# Antibody substitutions against a DUF2442 domain-containing protein

The target was a DUF2442 domain-containing protein from Bacillota.

Target sequence: MKSPDIIRAKVLDDYLIHITFENGEERIFDIKPYLKYPVFKPLKDEKEFNSYKIVDGTIEWSCGADLSTDTFYIESKALKNNAIM

Starting Fv, numbered sequentially along each chain: VH: QVQLVQSGAEVKETGESLNISCKVSGNSFDTAFISWVRQMPGNGLEWMGRIFPVVGKINYRPSFQGHVTISADKSTSTAYLQWRSLKASDTAMYYCARFPYQIDDDSATPIPFDIWGQGTMVTVSS VL: EIVMTQSPLTLPVTPGAPASISCRSSQSVLKSDGYTRLDWYLQKPGQSPQLLIYLVSNRASGVPDRFSGSGSGTDFTLKISRVEAEDVGVYYCMQSLRTSDFGQGTRLEIK

A model of the two together, with the target as the first chain:
Amino acid sequence: MKSPDIIRAKVLDDYLIHITFENGEERIFDIKPYLKYPVFKPLKDEKEFNSYKIVDGTIEWSCGADLSTDTFYIESKALKNNAIM
Amino acid sequence: QVQLVQSGAEVKETGESLNISCKVSGNSFDTAFISWVRQMPGNGLEWMGRIFPVVGKINYRPSFQGHVTISADKSTSTAYLQWRSLKASDTAMYYCARFPYQIDDDSATPIPFDIWGQGTMVTVSS
Amino acid sequence: EIVMTQSPLTLPVTPGAPASISCRSSQSVLKSDGYTRLDWYLQKPGQSPQLLIYLVSNRASGVPDRFSGSGSGTDFTLKISRVEAEDVGVYYCMQSLRTSDFGQGTRLEIK
């Protein structure tokens, strides 16, 4: 099963990310568990956490950190109203 | 509209367990942090911690870490504050409050605790 | 954790007179989004707290225009241009950068 591409992301408080997927789903992803890995540690800095872009249907930070679209989709939680879409 | 309705007053003894609740009506449970705020008799407001129910993420004020448990049940839109063993110093009014999550617009103005529960008075006798 | 310090802690006011309450934070409460996360709450006797002013100077819905907030950096002020009997209660400042911290409260009393 192919995860939908990410078309928009907004970083939020406490290492949360609001993600909009191309199929219209909206999900909340928590990146905090990944901060233990060296490539993600720069995201502890709020400026670095806000420095990201959507590349190839996923999120990539300017420090080089990224995750697969599948990871963002499978490990995120759907917003309540999103399930009606 | 959105309401936070808390469980009723409790009279307990030292060492008993307790679970108080905060039911959120409407569609806001997924789009808000739910905080618990303590007010000891004659004292000011003290933030205890919060939960973001969508992901189950919890933050405690360090002084409350290990003393209380914050949880939520998404299926009933209810947040909980729990003690395993009450102390006399837990005698207080407890409020839940909503901090709306700003997800729809990058230019959206952040508005803090806009809606509060009615409070739950907990009295713990030794 | 940010320490929020209010002054005065008790404020007796003659009806119709102005009132001013000070709040100081132990560090900046400016978030990277450009909003200064300093808010004011009123707790009237026997009631839950209610939002009065958010983000330094914005009045919450239904709050009379005699209430105003100002400040920058770490120093903030709530003003009431003409105190009315219904304004009696305890006023709290609060910061909401990541978690929340309240000031000690200022009890406004009619003398």
């Amino acid at each position: 099963m192919k995860s939908p591409d990410i078309i928009r992301a907004k970083v939020l408080d406490d290492y949360l990310i609001h993600i909009t997927f191309e199929n219209g789903e909206e999900r909340i992803f928590d990146i905090k568990p990944y901060l233990k890995y060296p490539v993600f540690k720069p995201l502890k800095d709020e400026k670095e956490f806000n420095s990201y872009k959507i590349v190839d249907g996923t999120i990539e930070w300017s420090c080089g950190a990224d995750l697969s679209t599948d990871t963002f989709y499978i490990e995120s939680k759907a917003l309540k109203n999103n399930a009606i879409m | 509209q959105v309401q936070l309705v808390q469980s009723g007053a409790e009279v307990k003894e030292t060492g008993e367990s307790l679970n108080i609740s905060c039911k959120v009506s409407g569609n806001s449970f997924d789009t808000a942090f739910i905080s618990w705020v303590r007010q000891m008799p004659g004292n000011g407001l003290e933030w205890m911690g919060r939960i973001f129910p969508v992901v189950g993420k919890i933050n405690y004020r360090p002084s409350f870490q290990g003393h209380v448990t914050i949880s939520a049940d998404k299926s009933t839109s209810t947040a909980y504050l729990q003690w395993r063993s009450l102390k006399a110093s837990d005698t207080a009014m407890y409020y839940c409050a909503r901090f709306p999550y700003q997800i729809d617009d990058d230019s959206a103005t952040p508005i803090p605790f806009d809606i509060w529960g009615q409070g739950t008075m907990v009295t713990v006798s030794s | 954790e940010i320490v929020m310090t209010q002054s005065p802690l008790t404020l007796p006011v003659t009806p119709g007179a102005p009132a001013s309450i000070s709040c100081r934070s132990s560090q900046s409460v400016l978030k990277s989004d450009g909003y200064t996360r300093l808010d004011w709450y009123l707790q009237k006797p026997g009631q839950s707290p209610q939002l009065l002013i958010y983000l330094v100077s914005n009045r919450a819905s239904g709050v009379p225009d005699r209430f105003s907030g100002s400040g920058s950096g770490t120093d903030f002020t709530l003003k009431i241009s003409r105190v009315e009997a219904e304004d009696v209660g305890v006023y709290y400042c609060m910061q909401s950068l990541r978690t929340s911290d309240f000031g000690q409260g200022t009890r406004l009393e009619i003398k």

All structures and binding effects here were computed, so they are plausible estimates rather than measurements.

## 1. VL S32A

VL S32A, in CDR-L1, was predicted to improve binding over the starting design. Ser32 had touched and hydrogen-bonded to Glu46, on a target helix. Ala32 bonded to that glutamate through its backbone and nestled against both it and target Lys47, suggesting that the hydroxyl was dispensable. Elsewhere, VH Lys57 lost contact with target Leu16, and VH Tyr101 with target Ile28. This variant became the incumbent, the best design so far.

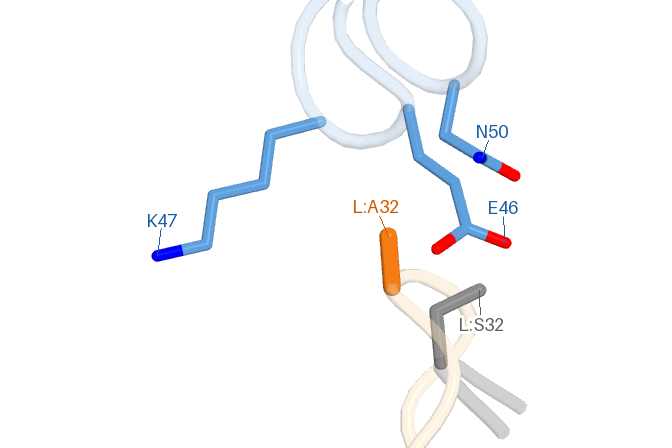
VL S32A beside target Glu46, Lys47 and Asn50, with the old side chain gray, the new one orange and target residues blue. Only one of the repeated predictions is pictured each time, with dashes for its possible hydrogen bonds; only those that persist from model to model count as bonds in the text.

## 2. VH D104W and VL A32K

Combining VH D104W with VL A32K was predicted to impair binding severely. Asp104, in CDR-H3, had made no lasting target contact, while Ala32 had rested against target Glu46 and Lys47. The variant could not be placed reliably on the target. A long, positive lysine might have crowded the helix or repelled Lys47, but the bulky tryptophan could also have been responsible. Neither was kept.

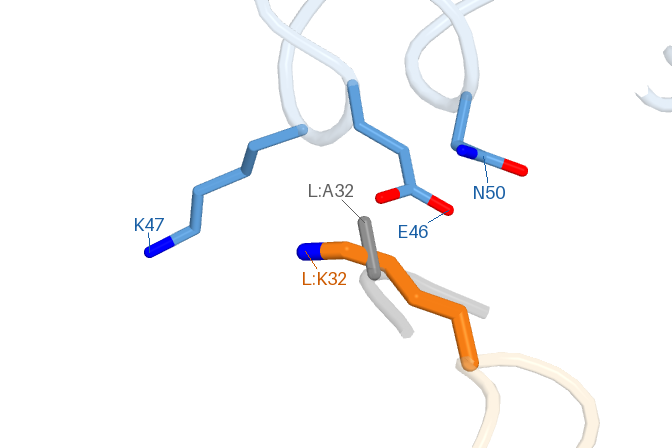
VL A32K with target Glu46, Lys47 and Asn50.

## 3. VH F52L

On its own, VH F52L was predicted to diminish binding sharply. Phe52, in CDR-H2, had lain against Leu16 on a target strand, and with leucine the binding mode became uncertain. Both side chains are hydrophobic, so the site probably needed the size or flat face of the aromatic ring. Phe52 stayed.

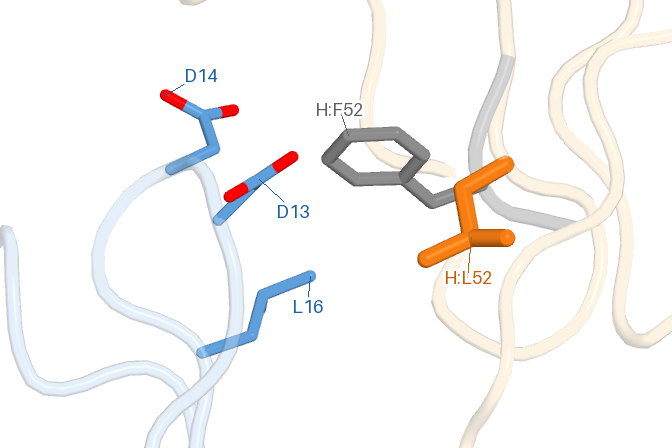
VH F52L with target Asp13, Asp14 and Leu16.

## 4. VH F52K and VL R37H

The pair VH F52K and VL R37H was predicted to impair binding greatly. It removed both the ring that met target Leu16 and the CDR-L1 arginine that formed a salt bridge with target Asp13. No dependable complex emerged. Lysine is a poor partner for leucine, and losing Phe52 had already proved costly, although the histidine's share could not be separated. The incumbent stood.

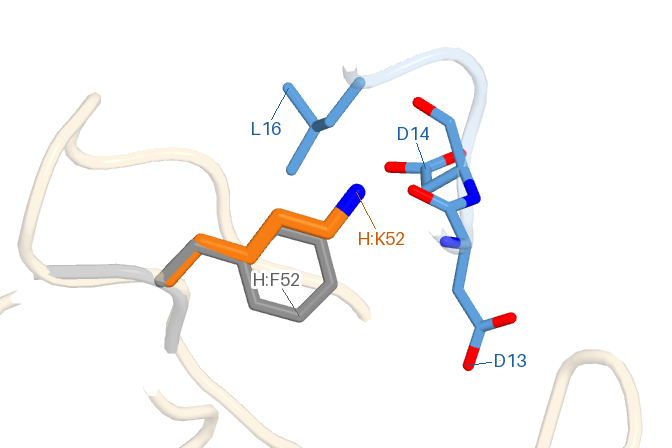
VH F52K, overlaid on the incumbent's pose, with target Asp13, Asp14 and Leu16.

## 5. VH R50N and VL L97N

A large drop in binding was predicted for VH R50N together with VL L97N. Arg50, in CDR-H2, had only grazed target Asp14, and Leu97, in CDR-L3, had only grazed target Asp13. Such faint contacts did not explain why the variant's position became uncertain. The original residues may have supported the antibody's loops, or the arginine's charge may have suited the acidic surface. Both substitutions were discarded.

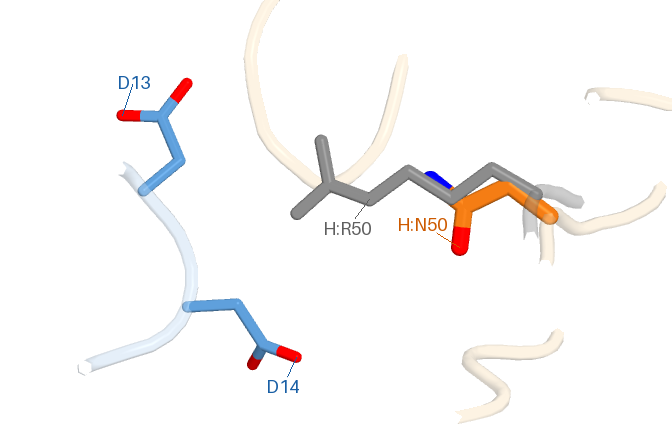
VH R50N with target Asp13 and Asp14.

## 6. VH K57T and VL A32S

VH K57T with VL A32S was predicted to diminish binding. Lys57, in CDR-H2, had formed salt bridges with target Asp14 and Asp30 and a hydrogen bond to the Asp14 backbone. Short, neutral threonine could hardly replace these, and the variant had no well-defined placement. The pair also undid the earlier alanine substitution beside target Glu46 and Lys47, so the lysine's role remained an inference. The incumbent was retained.

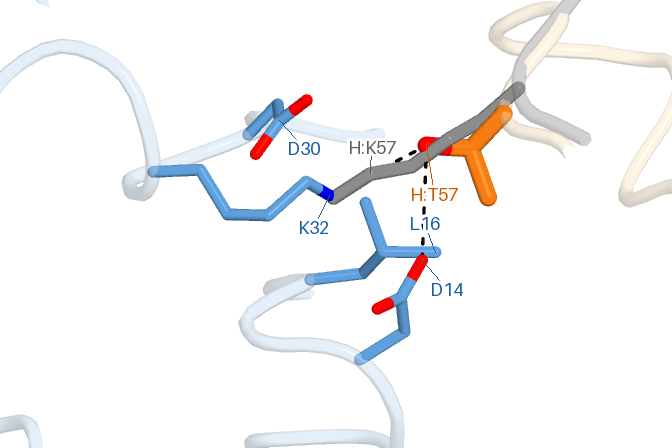
VH K57T with target Asp14, Leu16, Asp30 and Lys32.

## 7. VH N59Y and VH D104N

Together, VH N59Y and VH D104N were predicted to impair binding. Asn59, in CDR-H2, had hydrogen-bonded to target Asp14, whereas Asp104 had no persistent partner. The resulting complex was too uncertain to read contacts from. A large tyrosine may have disrupted the fit of the compact amide, though neither substitution was tried alone. Neither was carried forward.

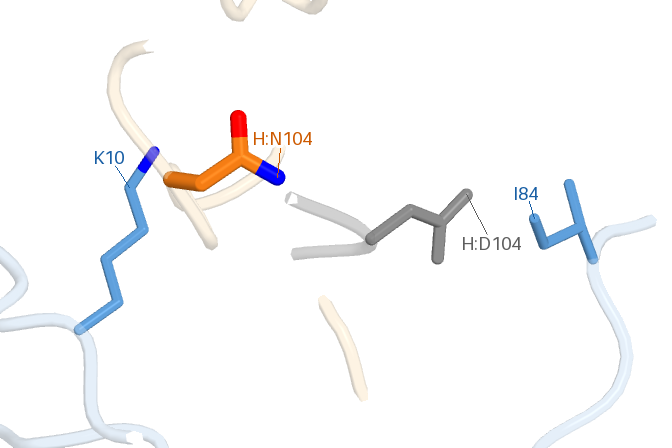
VH D104N, overlaid on the incumbent's pose, with target Lys10 and Ile84.

## 8. VH D104T and VL S100I

VH D104T with VL S100I was predicted to boost binding greatly. Neither original residue had held a steady contact. Thr104 merely brushed target Lys10, and Ile100, in CDR-L3, still had no regular partner on the target.

The main differences lay elsewhere. VH Thr31 settled against target Leu79 and VH Tyr101 gained a hydrogen bond to the target Asp13 backbone, while VL Lys31 lost its salt bridge to Asp13. The new β-branched side chains may have acted indirectly by shaping the loops, but neither could be credited alone. The variant became the incumbent.

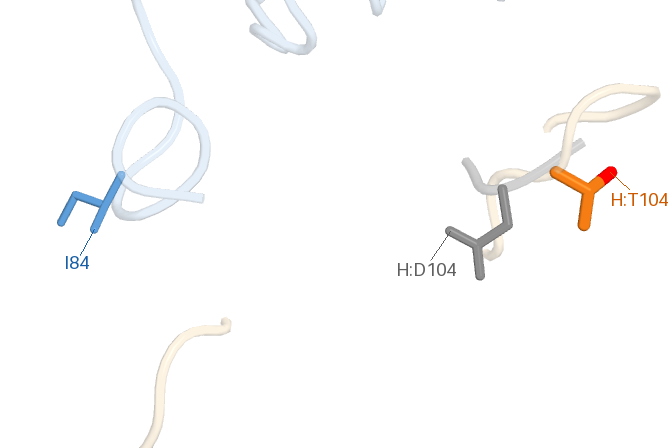
VH D104T with target Ile84.

## 9. VL A32L

For VL A32L, the prediction was that binding would diminish steeply. Leucine kept alanine's contacts with target Glu46 and Lys47 and also reached Asn50, and VL Lys31 regained its salt bridge to target Asp13. However, VH Thr31 parted from target Leu79, VH Phe33 parted from target Leu16, and VH Tyr101 lost its bond to the Asp13 backbone. The larger side chain may have shifted the whole antibody, adding local contact at the expense of VH. Ala32 stayed.

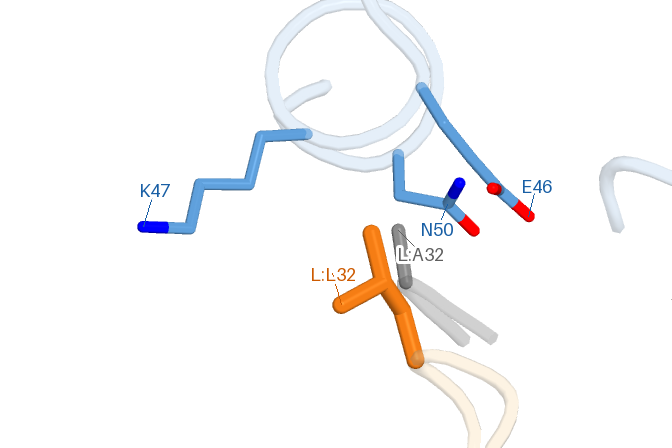
VL A32L with target Glu46, Lys47 and Asn50.

## 10. VH F33W and VH F99Y

The substitutions VH F33W and VH F99Y were predicted to improve binding. In CDR-H1, Phe33 had touched target Asp13 and Leu16, whereas Trp33 lay against Asp14 and Leu16. In CDR-H3, Tyr99 only skimmed Asp13, as Phe99 had. VH Thr31 gained contact with target His18 and VL Lys31 again bridged to Asp13, while VH Asp30 lost contact with target Lys80.

Aromatic rings bearing polar groups plausibly suited this boundary between hydrophobic and acidic residues, though the individual contributions were unresolved. Both entered the incumbent.

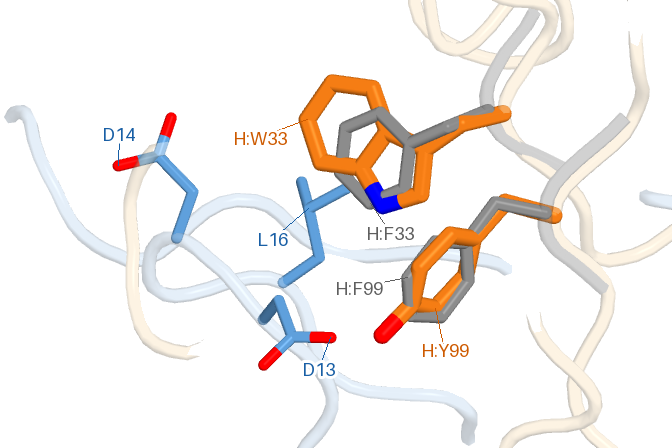
VH F33W and VH F99Y with target Asp13, Asp14 and Leu16.

## 11. VH D105L and VL K31R

VH D105L with VL K31R was predicted to leave binding about the same. In CDR-H3, Leu105 exchanged aspartate's salt bridge with target Arg8 for simple packing and kept its backbone hydrogen bond to target Lys10. In CDR-L1, Arg31 preserved lysine's salt bridges with target Asp13 and Glu46, fitted more closely against Asp13 and bonded to the target Leu12 backbone. VH Thr31 lost contact with target His18. Either both positions were tolerant or gains offset losses, and the incumbent remained.

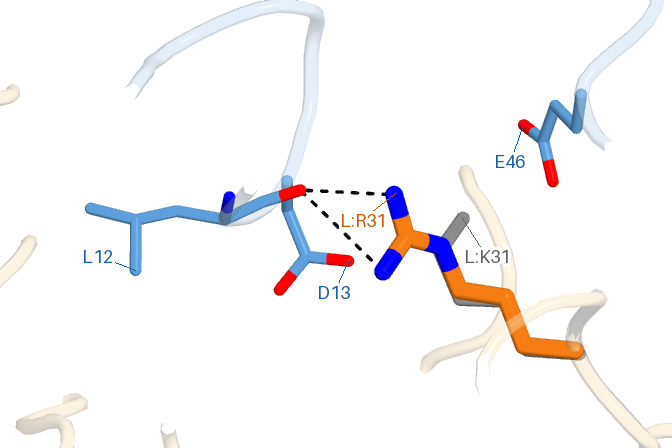
VL K31R with target Leu12, Asp13 and Glu46.

## 12. VL A32S

Reverting with VL A32S was predicted to have little effect on binding. Serine touched target Glu46 and Lys47 as alanine had, and added a hydrogen bond to Glu46. Alanine's earlier advantage therefore seemed to depend on the surrounding design, with small size mattering more than the hydroxyl. Ala32 was kept.

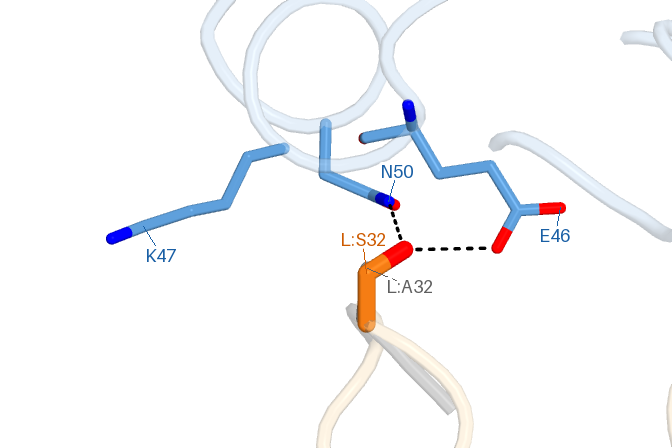
VL A32S with target Glu46, Lys47 and Asn50.

## 13. VH D30N and VH Y99R

Pairing VH D30N with VH Y99R was predicted to impair binding markedly. Asn30, in CDR-H1, made only glancing contact with target Leu79, like the aspartate before it. Arg99 turned tyrosine's faint touch on target Asp13 into a salt bridge. Meanwhile, VH Thr31, Phe52 and Val54 lost their contacts with target His18, Leu12 and Lys77, respectively. The new charge pair evidently did not compensate, although which substitution disturbed the fit was unclear. Both were dropped.

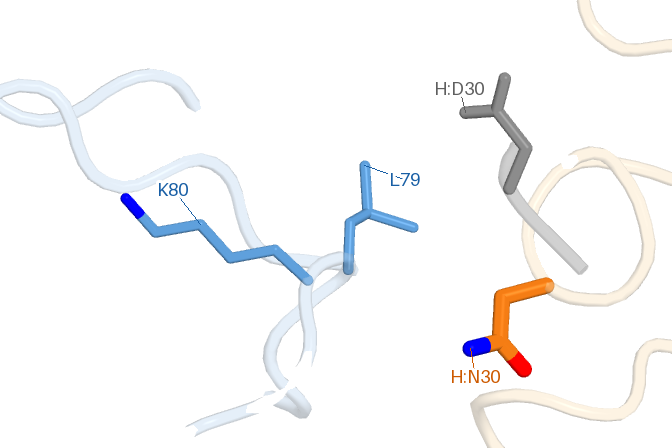
VH D30N with target Leu79 and Lys80.

## 14. VH D105Q and VL R37T

No appreciable change in binding was predicted for VH D105Q with VL R37T. Gln105 leaned against target Arg8 in place of the salt bridge and retained the backbone hydrogen bond to target Lys10. Thr37 gave up arginine's bridge to target Asp13 and found no stable partner. VL Lys31 also lost its bridge to target Glu46, and VH Thr31 its contact with target His18. These charge pairs thus appeared dispensable here, perhaps because water competed for them. The incumbent was unchanged.

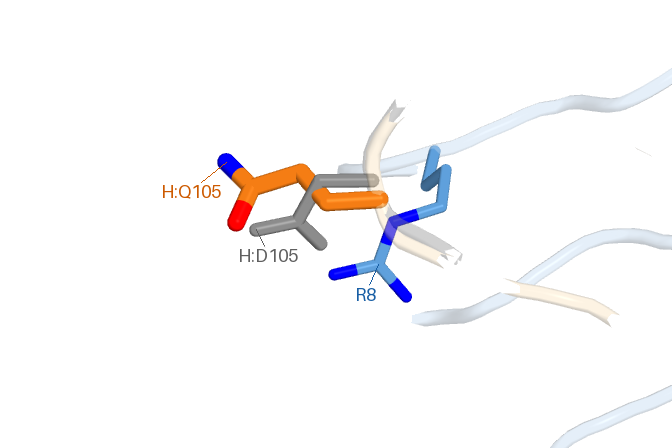
VH D105Q with target Arg8.

## 15. VH R50K

VH R50K was predicted to leave binding essentially unaltered. Arginine's light touch on target Asp14 disappeared with lysine. VL Lys31 drew against target Glu46, VL Asp33 approached the similarly charged target Asp13, and VH Tyr101 lost its bond to the Asp13 backbone. Either long, positive side chain seemed acceptable, and Arg50 stayed.

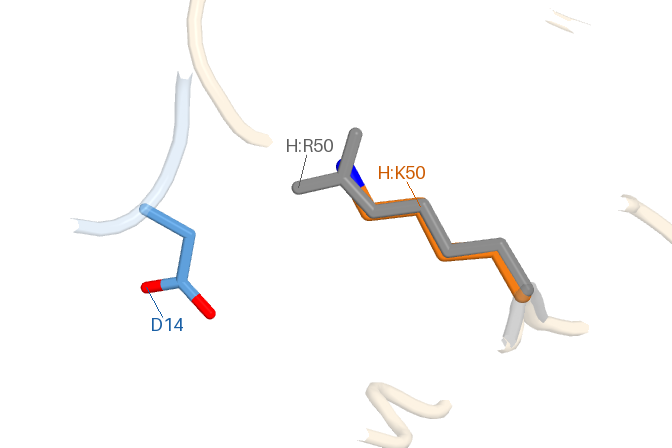
VH R50K with target Asp14.

## What the predictions favored

The best design was variant 10, carrying VH F33W, F99Y and D104T with VL S32A and S100I. It was predicted to improve binding greatly over the start, and its interface was modelled with confidence.

Best design: VH: QVQLVQSGAEVKETGESLNISCKVSGNSFDTAWISWVRQMPGNGLEWMGRIFPVVGKINYRPSFQGHVTISADKSTSTAYLQWRSLKASDTAMYYCARYPYQITDDSATPIPFDIWGQGTMVTVSS VL: EIVMTQSPLTLPVTPGAPASISCRSSQSVLKADGYTRLDWYLQKPGQSPQLLIYLVSNRASGVPDRFSGSGSGTDFTLKISRVEAEDVGVYYCMQSLRTIDFGQGTRLEIK

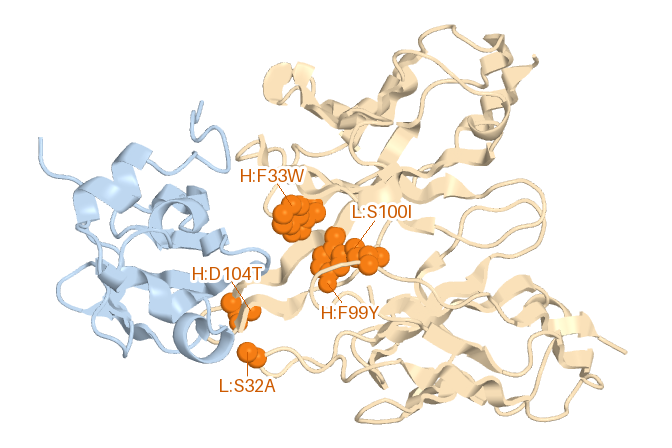
The whole complex, with the target pale blue, the antibody pale orange and side chains that differ from the start shown as orange spheres.

The predictions favored aromatic cover for the target's hydrophobic strand surface, with VH Phe52 against Leu12, Leu16 and Ile28 and VH Trp33 beside Leu16. VH Val54, Val55, Tyr101 and Ile103 extended the interface, though they were never varied.

Along the acidic edge, the favored designs kept positive VH Lys57 by target Asp14 and Asp30, compact, polar VH Asn59 by Asp14, and an aromatic at VH 99, although this evidence came from paired substitutions. VH 50 accepted arginine or lysine. Against the target helix, VL 32 did best with alanine or serine. VH Thr104 and VL Ile100 were favored as a pair despite making little contact. VH 105, whose backbone bonded to target Lys10, tolerated varied side chains, and VL 31 and 37 also appeared to allow some latitude.

The predictions argued against removing the ring at VH 52, placing a large side chain at VL 32, or accepting an extra contact or salt bridge at the cost of VH packing.